# Shaping a minibinder against a MIP18-like protein

The target is a MIP18 family-like domain-containing protein from Spirochaetaceae. Its site is made of loops and short helical stretches, mixing hydrophobic side chains with acidic groups and exposed backbone.

Target sequence: MSSHDDARGKKPPVSREVVYEALSNVYDPELGLPITDLGMVYRVDVFPDRIELDFTLTYPGCPLGEVIEKAIRAEVGKVAHTDNLVVSLVWDPPWTPDFMSEAARFSLGYPI

Starting minibinder, 82 residues: GARELPPEEWEPFRELIEEEIEEAKKKGYVPYRPRLWRVEEGDKIYYWFWMIRYKVNKNGEPIEPPELVGFVITEEELKELQ

Structure prediction before any mutation:
């Protein structure tokens, strides 16, 4: 990356949708579903120089935070035009099954 | 909407929960992180129990991906068991 760059020869930032698609390849290893379907991705903001991302876990104290964060960085890194990824594990609001996609709720036996 | 019930509220479900746990143990699984949810959908109330279970070898190490197991019971069904 040139020290100058960057507006003149730089590709536009990836869209939020492309980032969400990449995140659909990241799975919760205990539930076996994409973190996007589980409603674990709370925020994706794309800036010219960075991507900011908030994610959560399905329960506090889960040891999978590092595993999932590493997978997020790997998958988003494949599509990002920047290597500046700000990935934050957050707890507010607390996760609830209501955040899951309809397909995920069905797969896990959540009523209707 | 879903609200998680803490273990002190699990007594009405104890036999159902123990059945899931004992079934897992009989099949060589270790039960893990049981959770119970009270789910209101319109005028219906359901209870959703789920837990993770790991198939382990004799050293206690997981040998397969974990499984989610559990049950769903309506308020009416729960009253019939009481």
């Amino acid at each position: 990356m040139s020290s100058h760059d960057d507006a003149r020869g730089k590709k536009p930032p990836v869209s939020r949708e492309v980032v969400y698609e990449a995140l659909s390849n990241v799975y919760d290893p205990e539930l076996g579903l994409p973190i996007t379907d589980l409603g674990m991705v709370y925020r994706v903001d794309v800036f010219p120089d960075r991507i900011e991302l908030d994610f959560t876990l399905t329960y506090p104290g889960c040891p999978l935070g590092e595993v999932i964060e590493k997978a997020i960085r790997a998958e988003v890194g494949k599509v990002a035009h920047t290597d500046n990824l700000v990935v934050s594990l957050v707890w507010d609001p607390p996760w609830t099954p209501d955040f899951m996609s309809e397909a995920a709720r069905f797969s896990l036996g959540y009523p209707i | 909407g879903a609200r998680e019930l803490p273990p002190e509220e699990w007594e009405p479900f104890r036999e159902l929960i123990e059945e899931e746990i004992e079934e897992a143990k009989k099949k060589g699984y270790v039960p893990y992180r049981p959770r119970l949810w009270r789910v209101e959908e319109g005028d219906k109330i359901y209870y959703w129990f789920w837990m993770i279970r790991y198939k382990v070898n004799k050293n206690g190490e997981p040998i397969e991906p974990p499984e989610l197991v559990g049950f769903v019971i309506t308020e009416e069904e729960l009253k019939e068991l009481q």

The binder lays a β-sheet across three target regions: the loops bearing Glu30, Leu31, Thr58 and Tyr59, the patch from Trp95 to Met100, and the C-terminal tail from Leu108 onward.

Nothing here is measured in a lab: the structures are predicted, and a model's score for the interface decides each outcome. Each mutant is made from the baseline, the best design so far, and compared with it. All substitutions are in the binder, and target residues are identified as such.

## The middle of the sheet

The first mutant changes Arg35 to Gln, Trp37 to Phe and Trp48 to Val. Arg35 hydrogen-bonds to the backbone of target Thr58, Trp37 rests on target Trp95 and Pro97, and Trp48 spans target Pro97, Met100 and the tail, bonding to the Leu108 backbone. By the model, binding becomes far less likely. No reliable pose emerges, plausibly because smaller side chains give up both buried surface and hydrogen bonds.

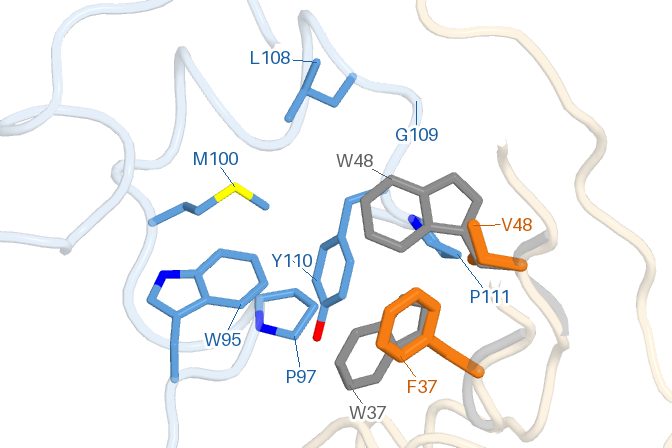
Trp48 to Val and Trp37 to Phe overlaid on the earlier pose, with old side chains gray, new ones orange and target residues, including Trp95, Pro97 and Tyr110, blue. Here and below, any dashes link polar atoms that lie close in one sampled model; the text counts only contacts that most of the models share.

Next, Trp48 goes to Phe, Trp50 to Gln and Leu68 to Phe. Trp50 touches target Leu31, while Leu68 joins Trp48 against target Leu108. This mutant is far inferior by the score and cannot be placed with confidence. Phe lacks the indole NH and Gln is polar, either of which could matter.

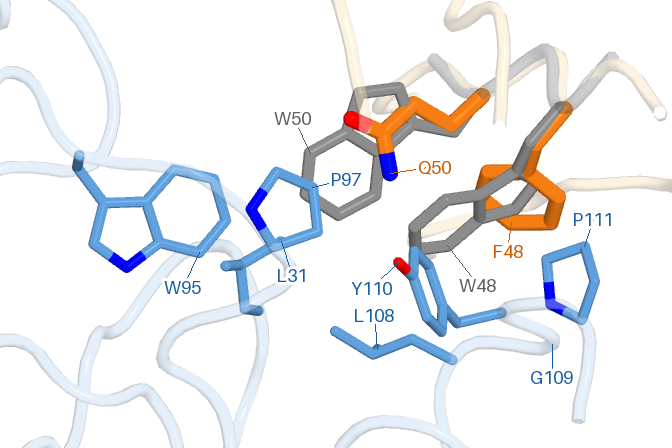
Trp48 to Phe and Trp50 to Gln on the earlier pose, near target Leu31, Pro97 and Leu108.

## The rim of the interface

Tyr32 to Lys comes with Val39 to Ile. Tyr32 only grazes target Glu30 and Tyr59, and Val39 lies against target Tyr110. The pair is expected to help and becomes the baseline. Lys32 makes no lasting contact, but Ile39 reaches target Pro111 as well as Tyr110, so its extra carbon may improve the fit. Trp37 also gains target Thr96, and Tyr54 meets target Glu30.

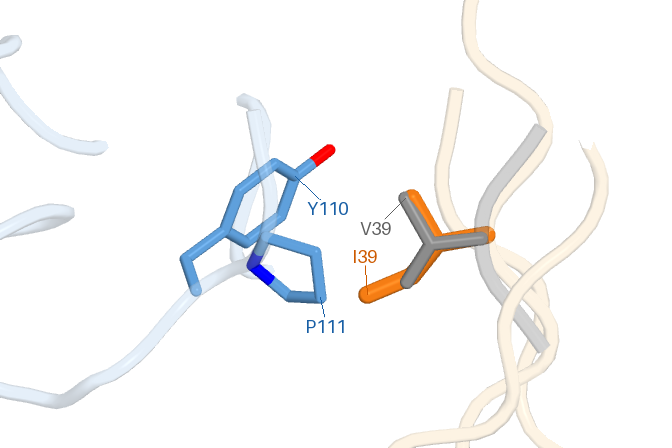
Val39 to Ile beside target Tyr110 and Pro111.

Pro6 to Asp and Pro31 to Asn replace a loop proline and a strand proline, neither in steady contact with the target. The mutant is predicted to bind much more weakly. The new residues also stay clear, yet Trp48 loses target Gly109 and Tyr54 loses target Glu30. The contacts hardly explain so large a drop; perhaps a proline steadies the fold.

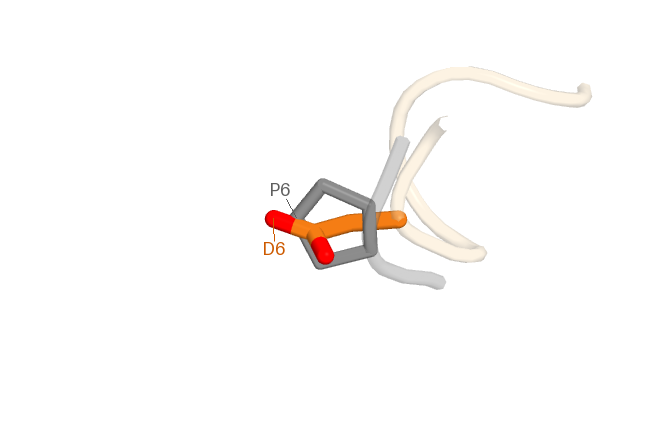
Pro6 to Asp, with no target residue near enough to draw.

## Around target Glu30 and Leu31

Arg35 goes to Asp and Leu68 to Ala. In this baseline, Arg35 engages target Thr58 and Tyr59, and Leu68 touches target Leu31. The score falls steeply, and the model finds no convincing arrangement. Asp is short and cannot donate Arg's hydrogen bond, while Ala probably leaves hydrophobic surface uncovered.

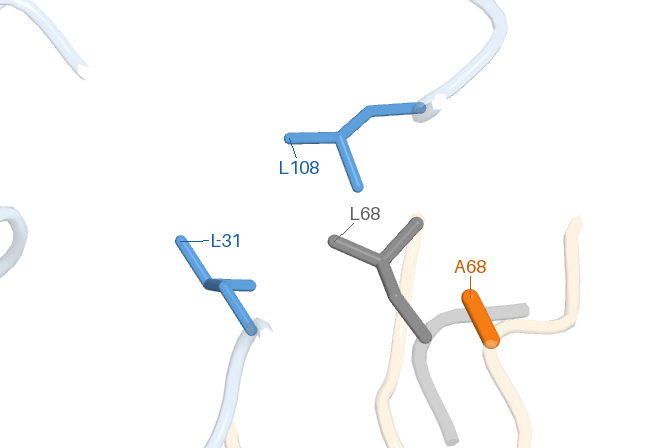
Leu68 to Ala on the earlier pose, with target Leu31 and Leu108.

Another mutant combines Gly42 to Asp, Trp50 to Leu and Asn57 to Asp. Only Trp50 has steady partners, target Leu31 and Trp95. The combination is expected to hurt. The binder shifts: Leu50 sits on target Pro97, Ala2 loses its hold on target Pro97 and Asp98, and Ile39 and Tyr46 meet that aspartate instead. Either the smaller side chain or the new loop charges could be responsible.

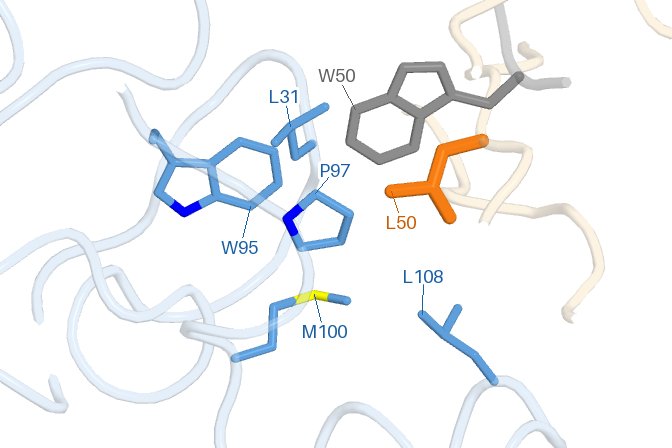
Trp50 to Leu among target Leu31, Trp95 and Pro97.

Gly1 to Val, Trp50 to Ile and Ile52 to Arg follow. Gly1 brushes target Asp98 and Tyr110, Trp50 covers target Leu31 and Trp95, and Ile52 leans on target Glu30. Predicted binding is much weaker, with no dependable pose. Arg might seem a natural partner for the glutamate, but position 52 may need compact packing more than charge.

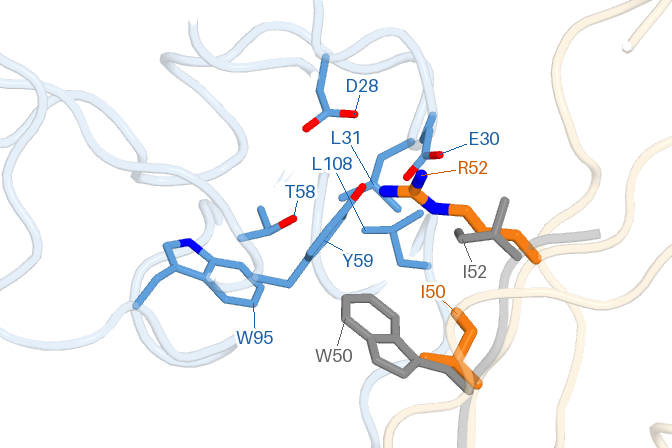
Trp50 to Ile and Ile52 to Arg on the earlier pose, near target Glu30, Leu31 and Trp95.

## The target's tail and the Asp98 edge

Glu41 goes to Lys, Leu68 to Pro and Thr74 to Ser. Glu41 hydrogen-bonds to target Tyr110 but sits near the like charge of target Asp98; Leu68 touches target Leu31, and Thr74 has no regular partner. The model rates this mutant more likely to bind, so it is carried forward. Lys41 bonds to the backbone of target Pro111 and Ile112 and rests against the latter. Pro68 contacts target Leu31 and Leu108, and Trp48 regains its bond to target Leu108. Trading a repelled acid for a hydrogen-bond donor plausibly contributes.

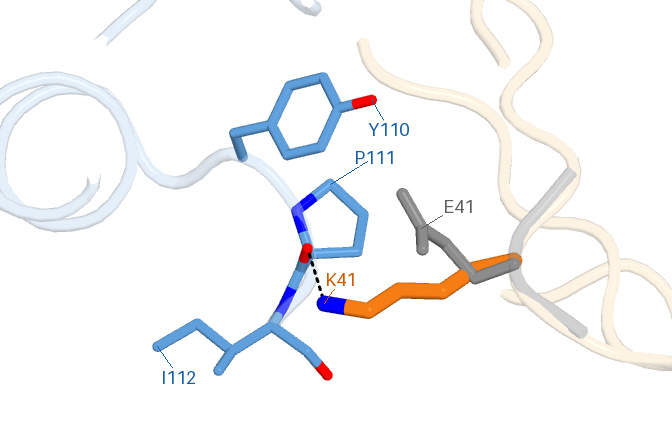
Glu41 to Lys beside target Tyr110, Pro111 and Ile112.

Ala2 to Met is joined by Ile52 to Thr and Val72 to Leu. Ala2 sits on target Pro97 with a backbone hydrogen bond to target Asp98, while Ile52 and Val72 touch target Glu30 and Pro111 respectively. These substitutions are expected to hurt badly, and the placement becomes uncertain. Met and Leu may crowd the target prolines, and Thr offers less hydrophobic surface.

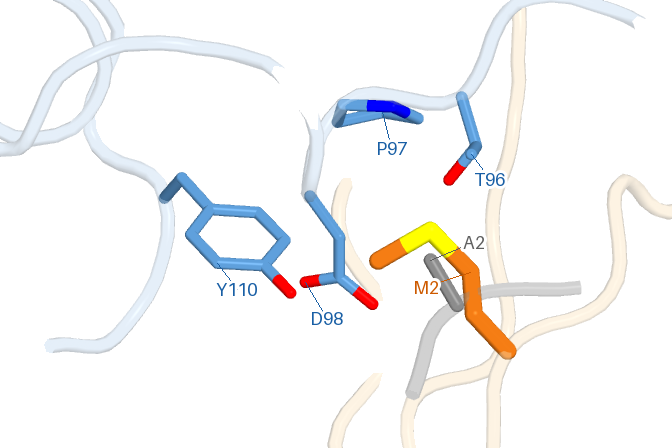
Ala2 to Met near target Thr96, Pro97 and Asp98.

Gly70 to Thr and Val72 to Ala alter neighbours on one strand. Gly70 has no stable contact, and Val72 meets target Pro111. Superior by the score, this mutant becomes the baseline. Thr70 lies against target Leu108 and bonds to its backbone, while Ala72 still reaches target Pro111. Trp48 adds a bond to the backbone of target Gly109, though Arg33 loses some packing on target Glu30. Thr probably fills space that Gly leaves empty, but its effect is not isolated.

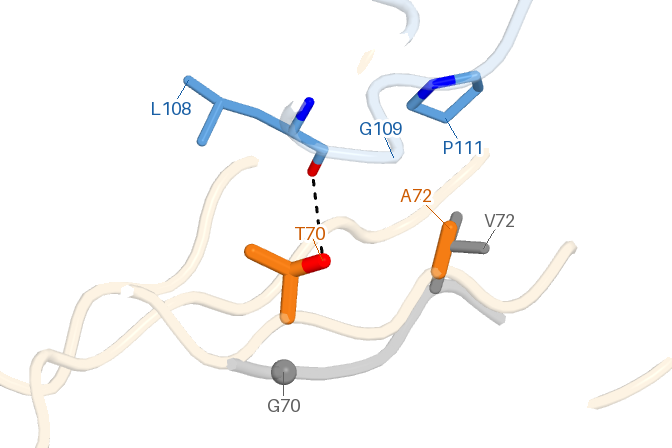
Gly70 to Thr and Val72 to Ala with target Leu108, Gly109 and Pro111.

Gly1 goes to Pro and Pro65 to Leu. Gly1 skims target Asp98, and Pro65 has no consistent partner. Predicted binding is essentially unchanged, and the baseline stays. The contacts are also much as before, suggesting that these peripheral positions have some freedom.

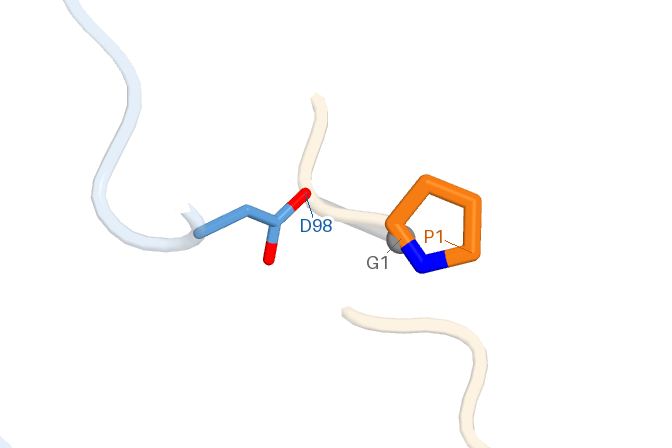
Gly1 to Pro beside target Asp98.

## Polar contacts and the hydrophobic centre

Arg33 to Lys, Arg35 to Gly and Ile52 to Thr all face the target's loops. Arg33 forms a salt bridge with target Glu30, which Ile52 also touches; both arginines lie on target Tyr59, and Arg35 bonds to target Thr58. The model finds binding far less likely and settles on no clear pose. Keeping a positive charge at 33 is apparently not enough when these neighbours shrink.

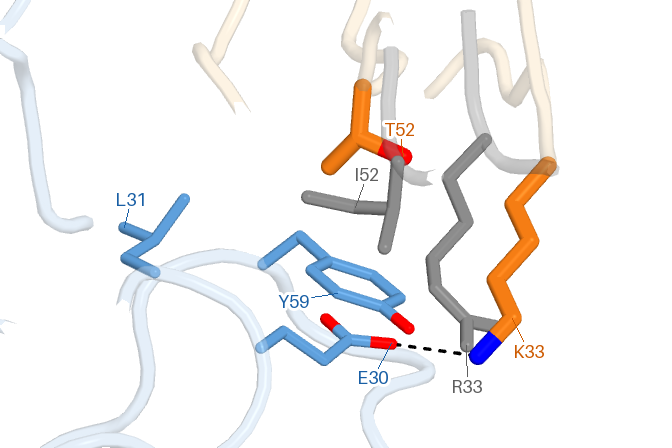
Arg33 to Lys and Ile52 to Thr near target Glu30, Leu31 and Tyr59.

Ala2 goes to Phe, Trp48 to Ile and Trp50 to Leu. The old residues cover, in turn, target Pro97 and Asp98, target Pro97 and the tail, and target Leu31 and Trp95. The result is greatly inferior by the score. Leu50 keeps its predecessor's partners and Phe2 moves to target Thr96 and Phe99, but Ile48 retains only target Pro97 and Tyr110. Ile39 and Tyr46 also let go of the tail, a loss that likely outweighs a new salt bridge from Lys41 to target Asp98.

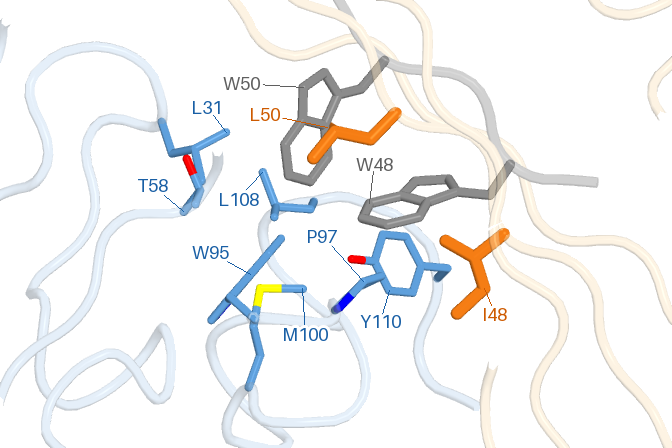
Trp48 to Ile and Trp50 to Leu among target Leu31, Trp95, Pro97 and Tyr110.

Arg33 to Gln, Tyr54 to Leu and Pro68 to Asp replace a salt bridge and a hydrogen bond to target Glu30, along with a ring lying on target Leu31 and Leu108. Much weaker binding is predicted, without a trustworthy pose. Presumably the glutamate misses its polar partners, and Asp suits the two leucines poorly.

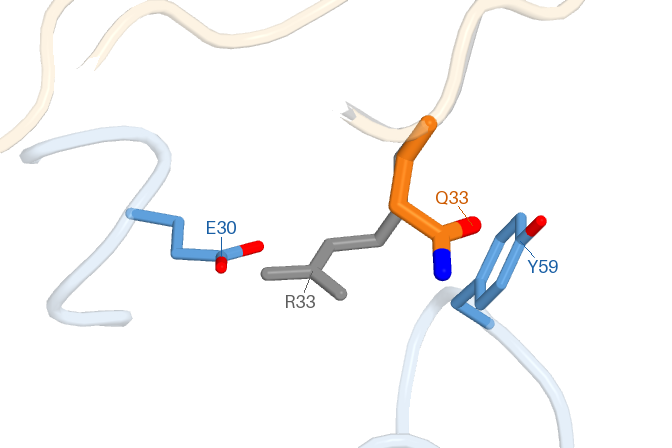
Arg33 to Gln on the earlier pose, with target Glu30 and Tyr59.

Gly1 to Asn accompanies Trp48 to Ile and Pro66 to Met. Gly1 is at the fringe of target Asp98, Trp48 bridges target Pro97 and the tail, and Pro66 touches target Glu30. This set is expected to hurt severely, and no firm placement results. Losing the indole is again the leading suspect, though Met66 may add to the cost.

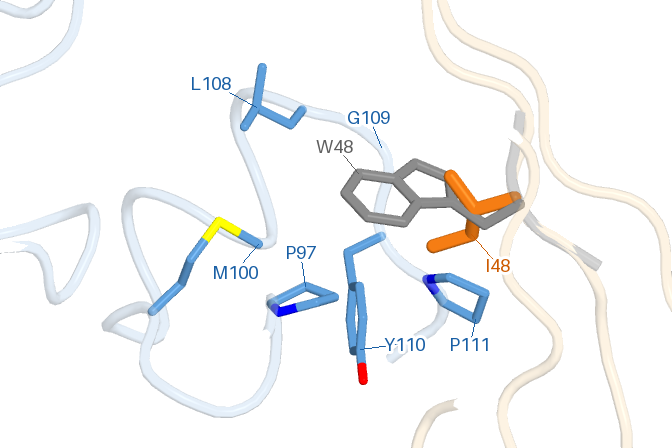
Trp48 to Ile on the earlier pose, against target Pro97, Met100 and Leu108 through Pro111.

Gly1 goes to Pro, Gly42 to Asp and Trp50 to Glu. Of the three, only Trp50 makes substantial contact, with target Leu31 and Trp95. By the model, this mutant is much less likely to bind. The binder moves, none of the new residues holds the target, and Pro68 loses target Leu31 while Trp48 loses target Gly109. Burying Glu would probably be costly, but Asp42 has now appeared in two shifted poses and may share the blame.

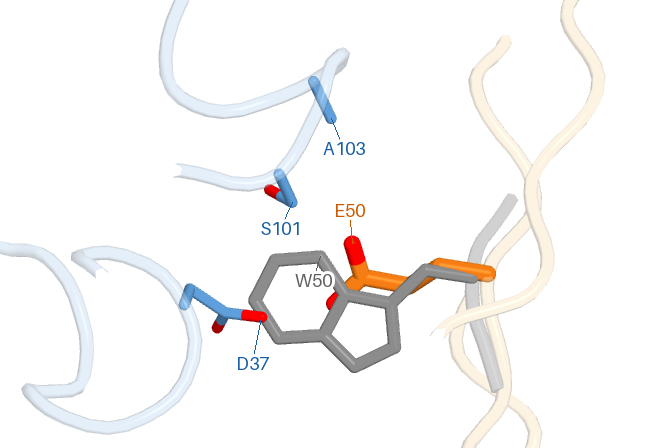
Trp50 to Glu with the old binder overlaid on the new pose, near target Asp37, Ser101 and Ala103.

Ile39 to Val, Trp48 to Leu and Ile52 to Val trim two residues on the target's tail and one on target Glu30. The score drops sharply, leaving the pose unresolved. All three remain hydrophobic, so size, shape or the indole's hydrogen bonding seems to matter too.

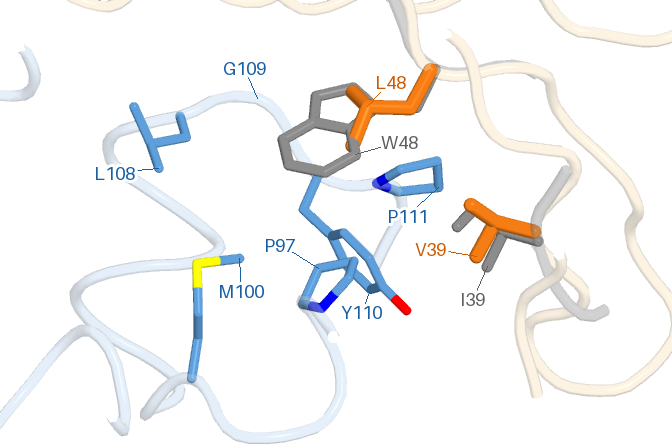
Trp48 to Leu and Ile39 to Val on the earlier pose, near target Pro97, Tyr110 and Pro111.

Glu20 to Lys is combined with Trp50 to Leu and Pro65 to Leu. Glu20, in the helix, and Pro65 lack steady contacts, while Trp50 rests on target Leu31 and Trp95. This mutant is predicted to bind more tightly and takes over as the baseline. Leu50 touches only target Leu31, and Lys20 and Leu65 stay off the interface. Trp48 loses target Gly109, and Lys41 nears the like charge of target Arg105, so the contacts do not explain the gain. Leu evidently can serve at 50, which suggests that its earlier setbacks owe much to the accompanying substitutions.

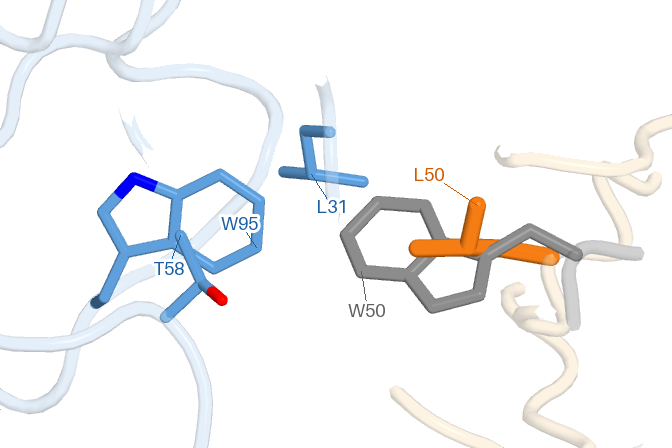
Trp50 to Leu with target Leu31, Thr58 and Trp95.

Arg33 goes to Glu, Trp37 to Leu and Ile39 to Thr. Arg33 pairs with target Glu30, Trp37 covers target Trp95 and Pro97, and Ile39 meets target Tyr110 and Pro111. The mutant is far inferior by the score, with no credible pose. Charge repulsion and thinner packing probably disturb all three regions at once.

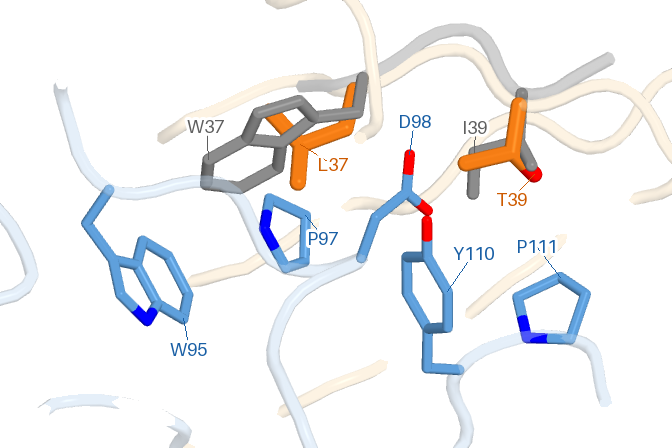
Trp37 to Leu and Ile39 to Thr on the earlier pose, near target Trp95, Pro97 and Tyr110.

## The whole interface

The best design carries Lys20, Lys32, Ile39, Lys41, Leu50, Leu65, Pro68, Thr70, Ala72 and Ser74. Its interface is confidently predicted, and by the model it is far more likely to bind than the start.

Final sequence: GARELPPEEWEPFRELIEEKIEEAKKKGYVPKRPRLWRIEKGDKIYYWFLMIRYKVNKNGEPIELPEPVTFAISEEELKELQ

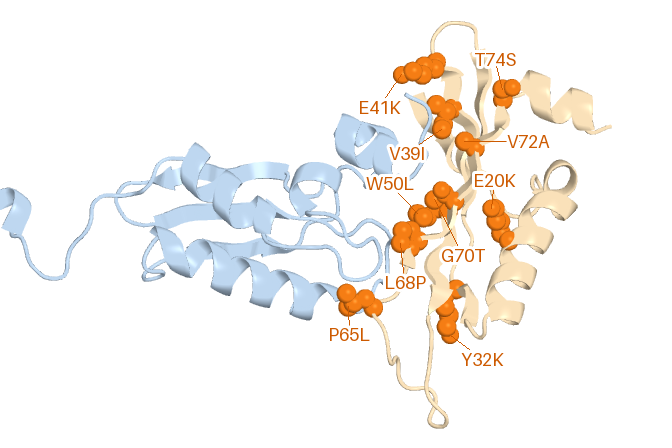
The final complex, with the target pale blue, the binder pale orange and side chains that differ from the start as orange spheres.

The predictions favor an aromatic centre: Trp48 between target Pro97 and the tail, bonding to the backbone of target Leu108, and Trp37 over target Trp95 and Pro97. Around target Glu30, Thr58 and Tyr59, they favor long, positive Arg33 and Arg35, supported by Ile52, Tyr54 and Pro66. Every mutant that alters one of these is far inferior by the score, although none is changed alone.

Along the target's tail, the preferred set is hydrophobic Ile39 and Tyr46, hydrogen-bond donors at 41 and 70, and a small residue at 72. Target Leu31 suits nonpolar partners such as Leu50 and Pro68, and a small Ala2 fits against target Pro97. The predictions argue against shrinking Trp37 or Trp48, enlarging Ala2, or placing acids at 33, 35, 50, 68 and possibly 42. They also favor keeping Pro6 and Pro31, even though neither holds the target directly.